Engineer: The target is ribosomal silencing factor RsfS from Bacillota: MKETIDAQVKGILETLYDKKALNILAIPVGDKTVLADWFIVCSGRATPQVKALCDELEDKAAGFGLTLRRREGYAEARWIVLDYGDILVHIFHPEERQYYNMEHLWDTDNGTIRYSEQRDAELR

The starting nanobody, numbered sequentially like the target, is: QVQLVESGGGLVQPGGRLRLSCAASGFTYDIIFMQWYRQSPGTERELVAAILFPTGFTDYGDSVKGRFTISRDNAKTTVYLEMNSLKPEDTATYYCSAIHKLSDYWGRGTQVTVSS

In silico complex, binder last:
């Protein structure tokens, strides 16, 4: 099964949202780095949830046509990176996310999807 | 007061090896990641390698994959580009850039020339 990158990004965002990830963003970074076309950024409330988000996404990713190339940071679960090729998923503990403030740097008005805000507004 | 200083460039024969360094100083926050770019006269700048600092995650442009290695020291103040099996096509000015918080920063570049 092969899906477009927008559908793959959306599938990741939905998986994270349904598993109660916090502050979910999708940031287009393809013109900024060789690392990926998209960074997806979210938080878990504590290290057990950070691991659980990672595990859930790994379980669902094949359904979106994604193959995991690399995983980093799982043992400490303060910043996990999942490499799906054109998409890197960043799952943070809140302290690490605040410290690095990654979304502020990359979110410069170039198509960032603020998914938690979108979905929360839809439920109102 | 943020400074990036590249060094290690030079003239080398095809098949040779060089190690470039990029020393970073003056940052008030931890660097998120650093990248190497290169540019030959009359061409657009090419992304060569990137390293994501807290996790050590690396990736490379297709033209150098398998030949170049980006790495960092444990103090996170210096990034290296180890360049093996050099080709004339690798001739360029090599720049490092650092990205943290709200800004990207650039060094002045170091020249690499691969020629007989």
């Amino acid at each position: 099964m092969k899906e477009t990158i927008d559908a793959q990004v959306k599938g990741i965002l939905e998986t994270l949202y349904d598993k109660k990830a916090l502050n979910i963003l999708a940031i287009p970074v393809g013109d900024k780095t060789v690392l990926a076309d998209w960074f997806i950024v979210c938080s878990g409330r504590a290290t057990p949830q950070v691991k659980a988000l990672c595990d859930e996404l790994e379980d669902k990713a094949a359904g979106f046509g994604l193959t995991l190339r690399r995983r980093e940071g799982y043992a400490e679960a303060r910043w996990i990176v999942l490499d799906y090729g054109d998409i890197l998923v960043h799952i943070f503990h809140p302290e690490e996310r605040q410290y690095y403030n990654m979304e502020h740097l990359w979110d410069t008005d170039n198509g960032t999807i603020r998914y938690s805000e979108q979905r929360d507004a839809e439920l109102r | 007061q943020v400074q990036l200083v590249e060094s290690g460039g030079g003239l080398v024969q095809p098949g040779g090896r060089l190690r470039l360094s990029c020393a970073a100083s003056g940052f008030t926050y931890d660097i998120i990641f650093m990248q190497w770019y290169r540019q030959s006269p009359g061409t657009e700048r090419e992304l060569v390698a990137a390293i994501l600092f807290p996790t050590g995650f690396t990736d490379y442009g297709d033209s150098v994959k398998g030949r170049f290695t980006i790495s960092r020291d444990n103090a996170k103040t210096t990034v290296y580009l180890e360049m093996n099996s050099l080709k004339p096509e690798d001739t360029a000015t090599y720049y490092c850039s650092a990205i943290h918080k709200l800004s990207d920063y650039w060094g002045r570049g170091t020249q690499v020339t691969v020629s007989s």

Analyst: All structures and effects of sequence changes here are inferred from computational predictions, not measured.

Engineer: What does Asp30Gly do? In the binder's CDR1, Asp30 lies against target Tyr99 and hydrogen-bonds to it.

Analyst: It is predicted to be tolerated, with no real gain, so the starting design remains the current lead. Glycine only grazes target Tyr99 and Tyr100, and binder Asp59 loses its salt bridge to target Arg69. The Asp30 side chain appears dispensable.

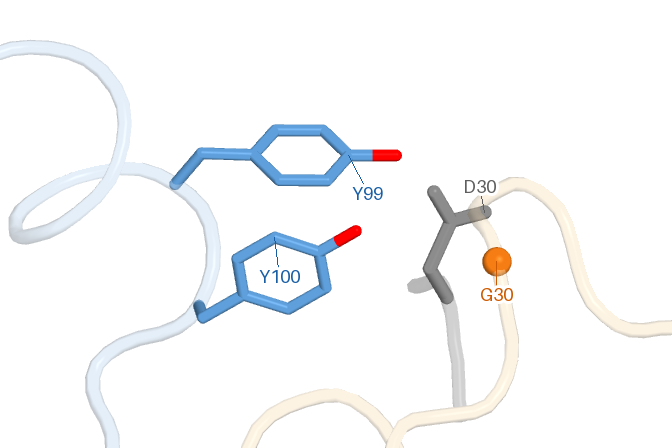
Asp30Gly beside target Tyr99 and Tyr100, with the old side chain gray, the new residue orange and target residues blue. Throughout, dashed lines are the polar contacts of just the one model drawn; the text follows the consensus of the predictions, so the two can differ.

Engineer: And Thr55Val in CDR2, where threonine touches target Glu72 and Val81?

Analyst: That is a predicted gain and becomes the current lead. Valine meets target Trp79 and Val81. Replacing a hydroxyl with a methyl probably suits these nonpolar strand residues.

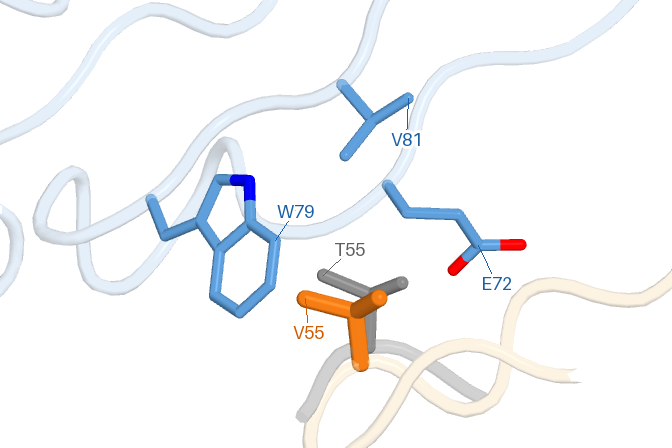
Thr55Val with target Glu72, Trp79 and Val81.

Engineer: How about Ile99Leu + Lys101Ala in CDR3? Ile99 rests on target Leu105 and Trp106, while Lys101 only brushes Leu105.

Analyst: The pair is predicted to weaken binding and is dropped. Leucine keeps target Trp106 but loses Leu105, and alanine hardly reaches the target. Either the altered branching or the loss of lysine's long, charged side chain could be responsible.

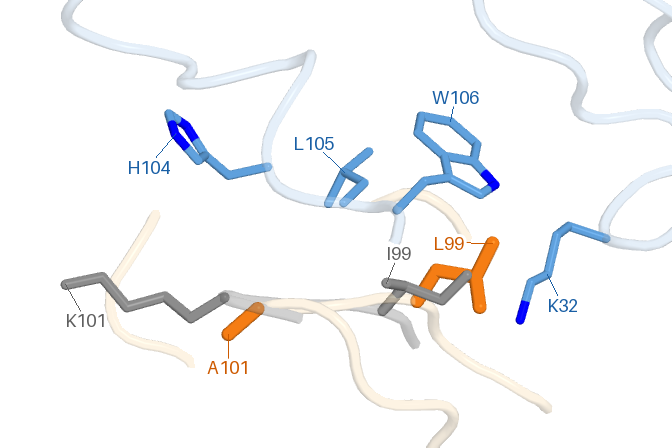
Ile99Leu + Lys101Ala with target Lys32, His104, Leu105 and Trp106.

Engineer: Take Gln35Ile + Phe57Asp. Gln35 in CDR1 hydrogen-bonds to target Thr33 and the Lys32 backbone. Phe57 in CDR2 contacts target Leu35, Arg70, Val81, Asp83 and Leu88.

Analyst: The predicted loss is large, and neither change is kept. No reliable binding pose emerges, so the new contacts are unknown. Isoleucine cannot make glutamine's side-chain hydrogen bonds, and aspartate would put negative charge near target Asp83 and nonpolar residues. Either might contribute.

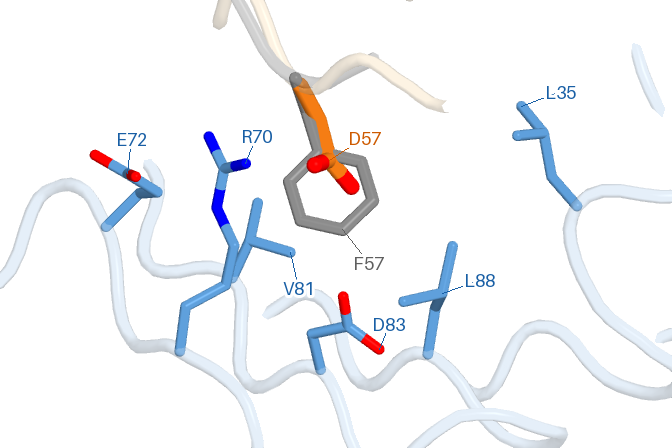
Phe57Asp with target Leu35, Arg70, Glu72, Val81, Asp83 and Leu88.

Engineer: What about Phe57Met + Thr58Ser? Phe57 occupies that same patch, and the Thr58 backbone hydrogen-bonds to target Arg70.

Analyst: This mutant is predicted to be advantageous, and both changes carry forward. Methionine trades target Leu35 for Glu72 while retaining the other contacts, and serine preserves the backbone bond. A flexible nonpolar chain may fit this partly charged patch better, though serine's share cannot be separated.

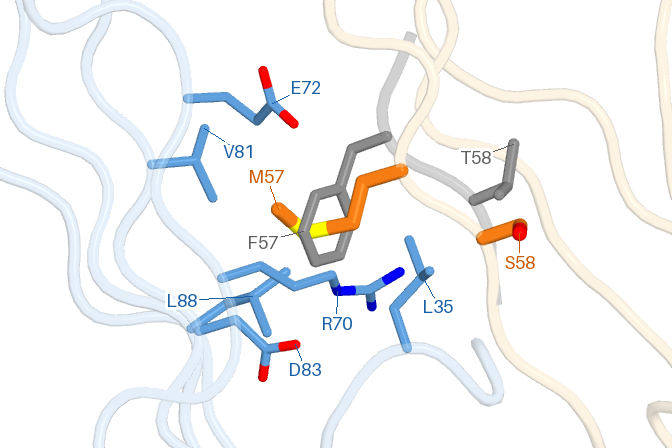
Phe57Met + Thr58Ser with target Leu35, Arg70, Glu72, Val81, Asp83 and Leu88.

Engineer: How does Ala50Val + Ile99Asn fare? Ala50 in CDR2 touches target Leu35, and Ile99 touches target Leu105 and Trp106.

Analyst: It is predicted to strengthen binding and takes over as the current lead. Valine reaches target Val34 as well as Leu35, while asparagine retains only Leu105. Binder Ile32 and Phe33 also gain target Leu105, and binder Asp59 forms a salt bridge with target Arg70, although binder Gln35 loses its hydrogen bonds. The benefit may come from this broader resettling.

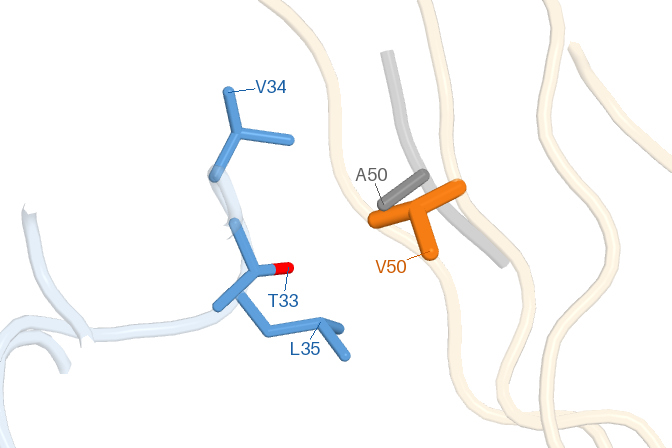
Ala50Val with target Thr33, Val34 and Leu35.

Engineer: And Val55Ile + Asp104Glu? Val55 sits against target Glu72, Trp79 and Val81. Asp104 in CDR3 makes no consistent target contact.

Analyst: The pair brings a predicted gain and is kept. Isoleucine has the same neighbors as valine, and glutamate finds no steady partner either. The extra carbon at position 55 may fill the space better, but the contacts do not settle the cause.

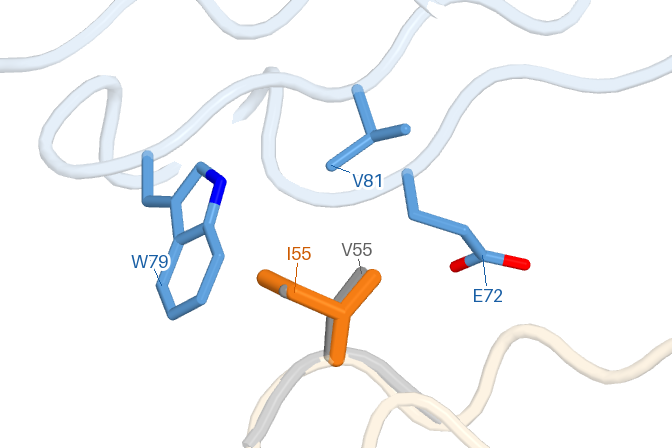
Val55Ile with target Glu72, Trp79 and Val81.

Engineer: Consider Asp30Met + Val50Leu + Leu52Phe + His100Tyr. Asp30 hydrogen-bonds to target Tyr99, Val50 touches target Val34 and Leu35, Leu52 in CDR2 meets target Trp79, and His100 in CDR3 grazes target Leu105.

Analyst: Together they are predicted to be severely damaging, so the current lead stands. The binder cannot be placed with confidence. Enlarging both positions 50 and 52 might crowd the interface, but no single change can be blamed.

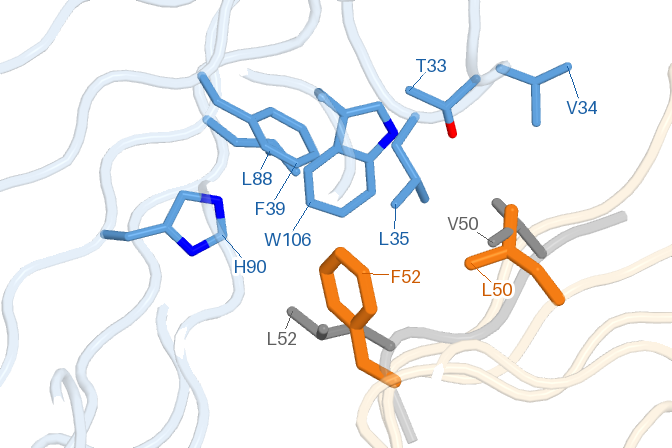
Val50Leu + Leu52Phe with target Thr33, Val34, Leu35, Phe39, Leu88, His90 and Trp106.

Engineer: What happens with Met57Tyr + Ser58Glu? Met57 contacts target Arg70, Glu72, Val81, Asp83 and Leu88, and the Ser58 backbone bonds to Arg70.

Analyst: Binding is predicted to weaken sharply, and the pair is set aside. Tyrosine adds a hydrogen bond to target Asp83 and glutamate a salt bridge to Arg70, yet binder Phe33 loses target Leu35, Phe39 and Met102. The new polar bonds may come at the expense of nonpolar packing elsewhere.

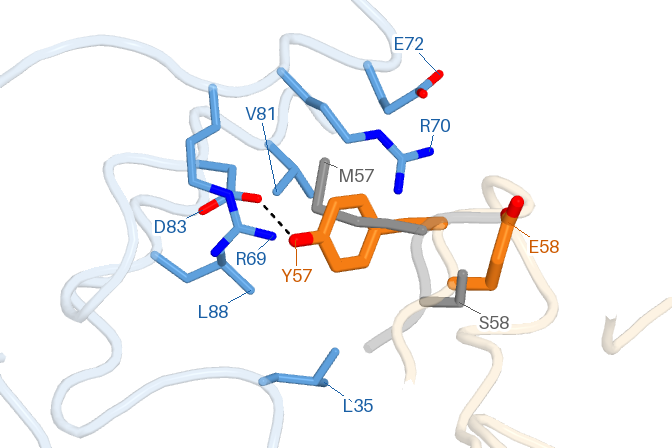
Met57Tyr + Ser58Glu with target Leu35, Arg69, Arg70, Glu72, Val81, Asp83 and Leu88.

Engineer: What of Asp30Gly + Val50Ala + Leu52Ile + Lys101Arg? Asp30 bonds to target Tyr99, Val50 meets target Val34 and Leu35, Leu52 touches target Trp79, and Lys101 now lies against target Tyr100 and Asn101.

Analyst: This combination is predicted to be advantageous and becomes the current lead. Glycine bonds to target Tyr99 through its backbone, alanine keeps Leu35, isoleucine spans Leu35 and Trp79, and arginine only skims Tyr100 and Leu105. Binder Leu102 also picks up target His104. Isoleucine may fit well beside the smaller alanine, though the individual contributions are unresolved.

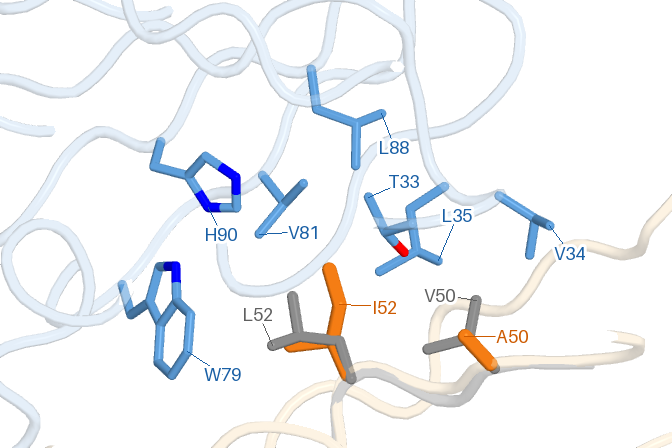
Val50Ala + Leu52Ile with target Thr33, Val34, Leu35, Trp79, Val81, Leu88 and His90.

Engineer: What does Leu102Gly do alone? This CDR3 leucine rests on target His104.

Analyst: It gives a large predicted loss, so leucine stays. Glycine makes only glancing contact with target His104 and Leu105, and binder Phe33 loses target Met102. Binder Gln35 regains its hydrogen bonds without rescuing the mutant. Leucine probably anchors CDR3 against this helix, and glycine may also loosen the loop.

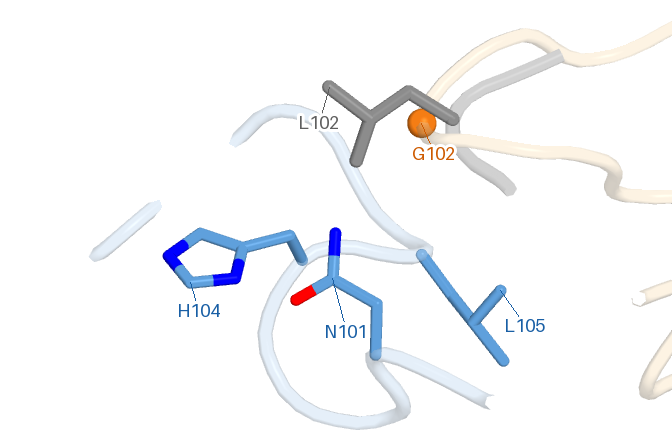
Leu102Gly with target Asn101, His104 and Leu105.

Engineer: And Ile55Val + Arg101Gly? Ile55 contacts target Glu72, Trp79 and Val81, while Arg101 brushes target Tyr100 and Leu105.

Analyst: This mutant is predicted to be strongly damaging and is not kept. Valine retains the same partners, glycine grazes target His104, Leu105 and Trp106, and binder Phe33 loses target Met102. The local contacts hardly explain so large an effect. Less bulk at position 55 or a floppier CDR3 could contribute.

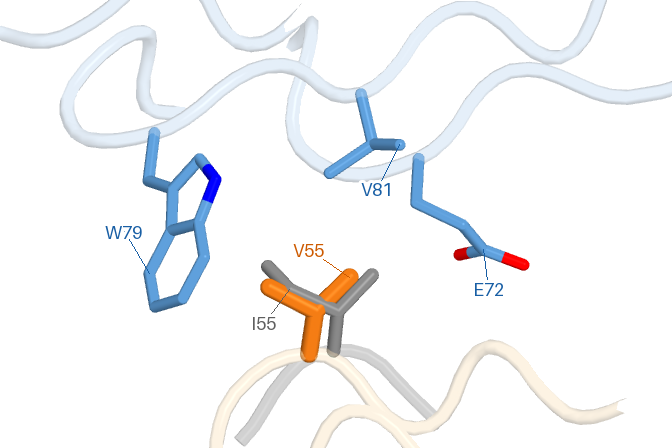
Ile55Val with target Glu72, Trp79 and Val81.

Engineer: How about Phe33Ile in CDR1? The ring touches target Leu35, Phe39, Met102, Leu105 and Trp106.

Analyst: The change is predicted to be tolerated, without benefit, so the current lead keeps phenylalanine. Isoleucine holds all those partners except Met102, while binder Ile32 gains target Leu105 and binder Gln35 recovers its hydrogen bonds. Nonpolar bulk seems to matter more here than aromaticity.

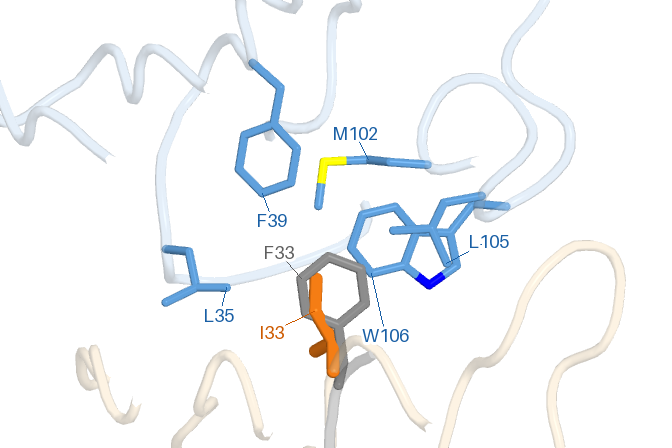
Phe33Ile with target Leu35, Phe39, Met102, Leu105 and Trp106.

Engineer: Take Gly30Glu + Ile31Val + Ile32Ser + Pro54Asp. In CDR1, the Gly30 backbone bonds to target Tyr99, Ile31 grazes target Tyr100, and Ile32 contacts target Tyr100 and Met102. Pro54 in CDR2 lies against target Trp79 and Tyr100.

Analyst: That is a predicted loss, and none carries forward. Positions 30 and 31 keep their contacts. Serine loses target Met102, and aspartate hydrogen-bonds to Tyr100 but gives up proline's packing. Polar side chains probably cover this hydrophobic surface less well.

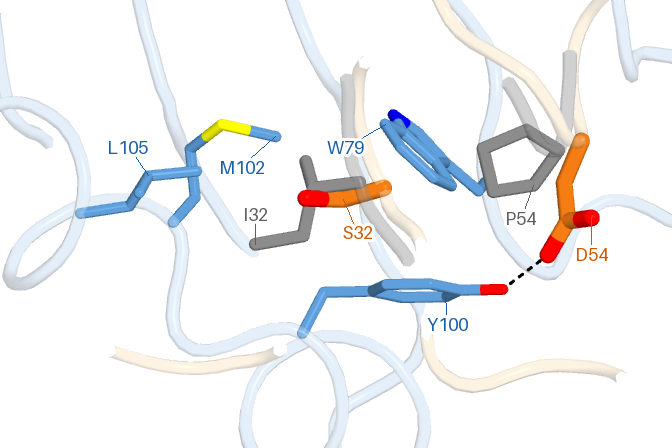
Ile32Ser + Pro54Asp with target Trp79, Tyr100, Met102 and Leu105.

Engineer: What about Pro54Leu + Leu102Gly? Proline touches target Trp79 and Tyr100, and Leu102 touches target His104.

Analyst: The pair is predicted to weaken binding greatly and is dropped. Leu54 keeps only target Trp79, which binder Ile55 loses, and glycine merely skims the helix around target His104. Leu102Gly could account for the result alone, so the effect of Pro54Leu is unclear.

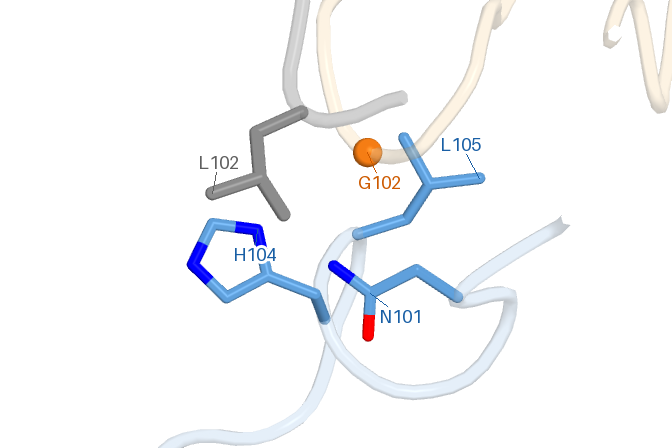
Leu102Gly with target Asn101, His104 and Leu105.

Engineer: And Ser58Thr + Leu102Gly? The Ser58 backbone bonds to target Arg70, and Leu102 sits on target His104.

Analyst: The predicted loss is again large, leaving the current lead unchanged. Threonine preserves the backbone bond, while glycine only brushes target His104 through Asp107. The missing leucine is the likelier cause.

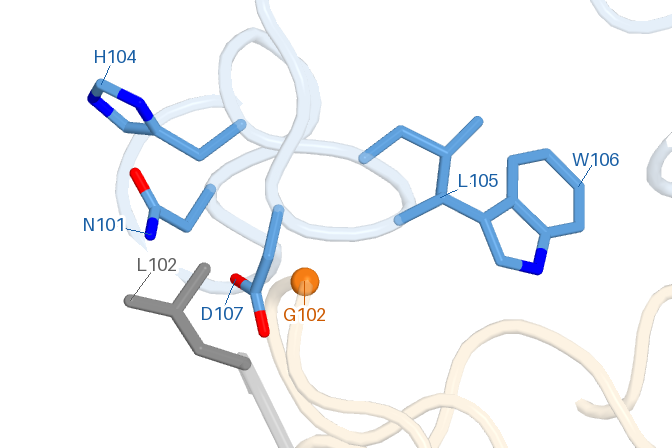
Leu102Gly with target Asn101, His104, Leu105, Trp106 and Asp107.

Engineer: Which design is best overall?

Analyst: The current lead, a large predicted gain over the start with a confidently modelled interface. It carries Asp30Gly + Leu52Ile + Thr55Ile + Phe57Met + Thr58Ser + Ile99Asn + Lys101Arg + Asp104Glu, and its sequence is: QVQLVESGGGLVQPGGRLRLSCAASGFTYGIIFMQWYRQSPGTERELVAAIIFPIGMSDYGDSVKGRFTISRDNAKTTVYLEMNSLKPEDTATYYCSANHRLSEYWGRGTQVTVSS

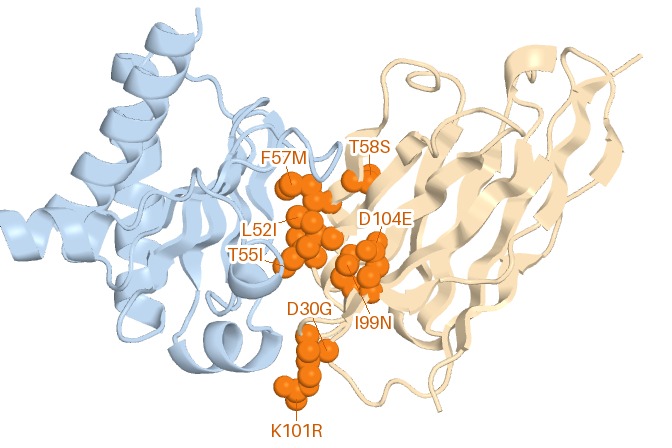
The final complex, with the target pale blue, the binder pale orange and side chains that differ from the start as orange spheres.

Engineer: What does this target want from a binder?

Analyst: The predictions favor well-fitted nonpolar side chains. In CDR2, that means branched ones at 52 and 55 against target Trp79, a small one at 50 by target Leu35, and flexible methionine at 57 by target Val81 and Leu88. Binder position 33 suits phenylalanine or isoleucine, binder Ile32 and Pro54 cover target Tyr100, and binder Leu102 holds target His104. Single changes support the choices at 33, 55 and 102, while the others rest on combinations.

Around that core, binder positions 30 and 58 hydrogen-bond through their backbones to target Tyr99 and Arg70, so small residues suffice, and binder Asp59 pairs with target Arg69.

The predictions most clearly disfavor glycine at binder position 102. They also go against combinations that shorten 101, enlarge 50 and 52 together, make 32 and 54 polar, or put aspartate or tyrosine at 57. Throughout, they favor preserving nonpolar packing over adding polar bonds at its expense.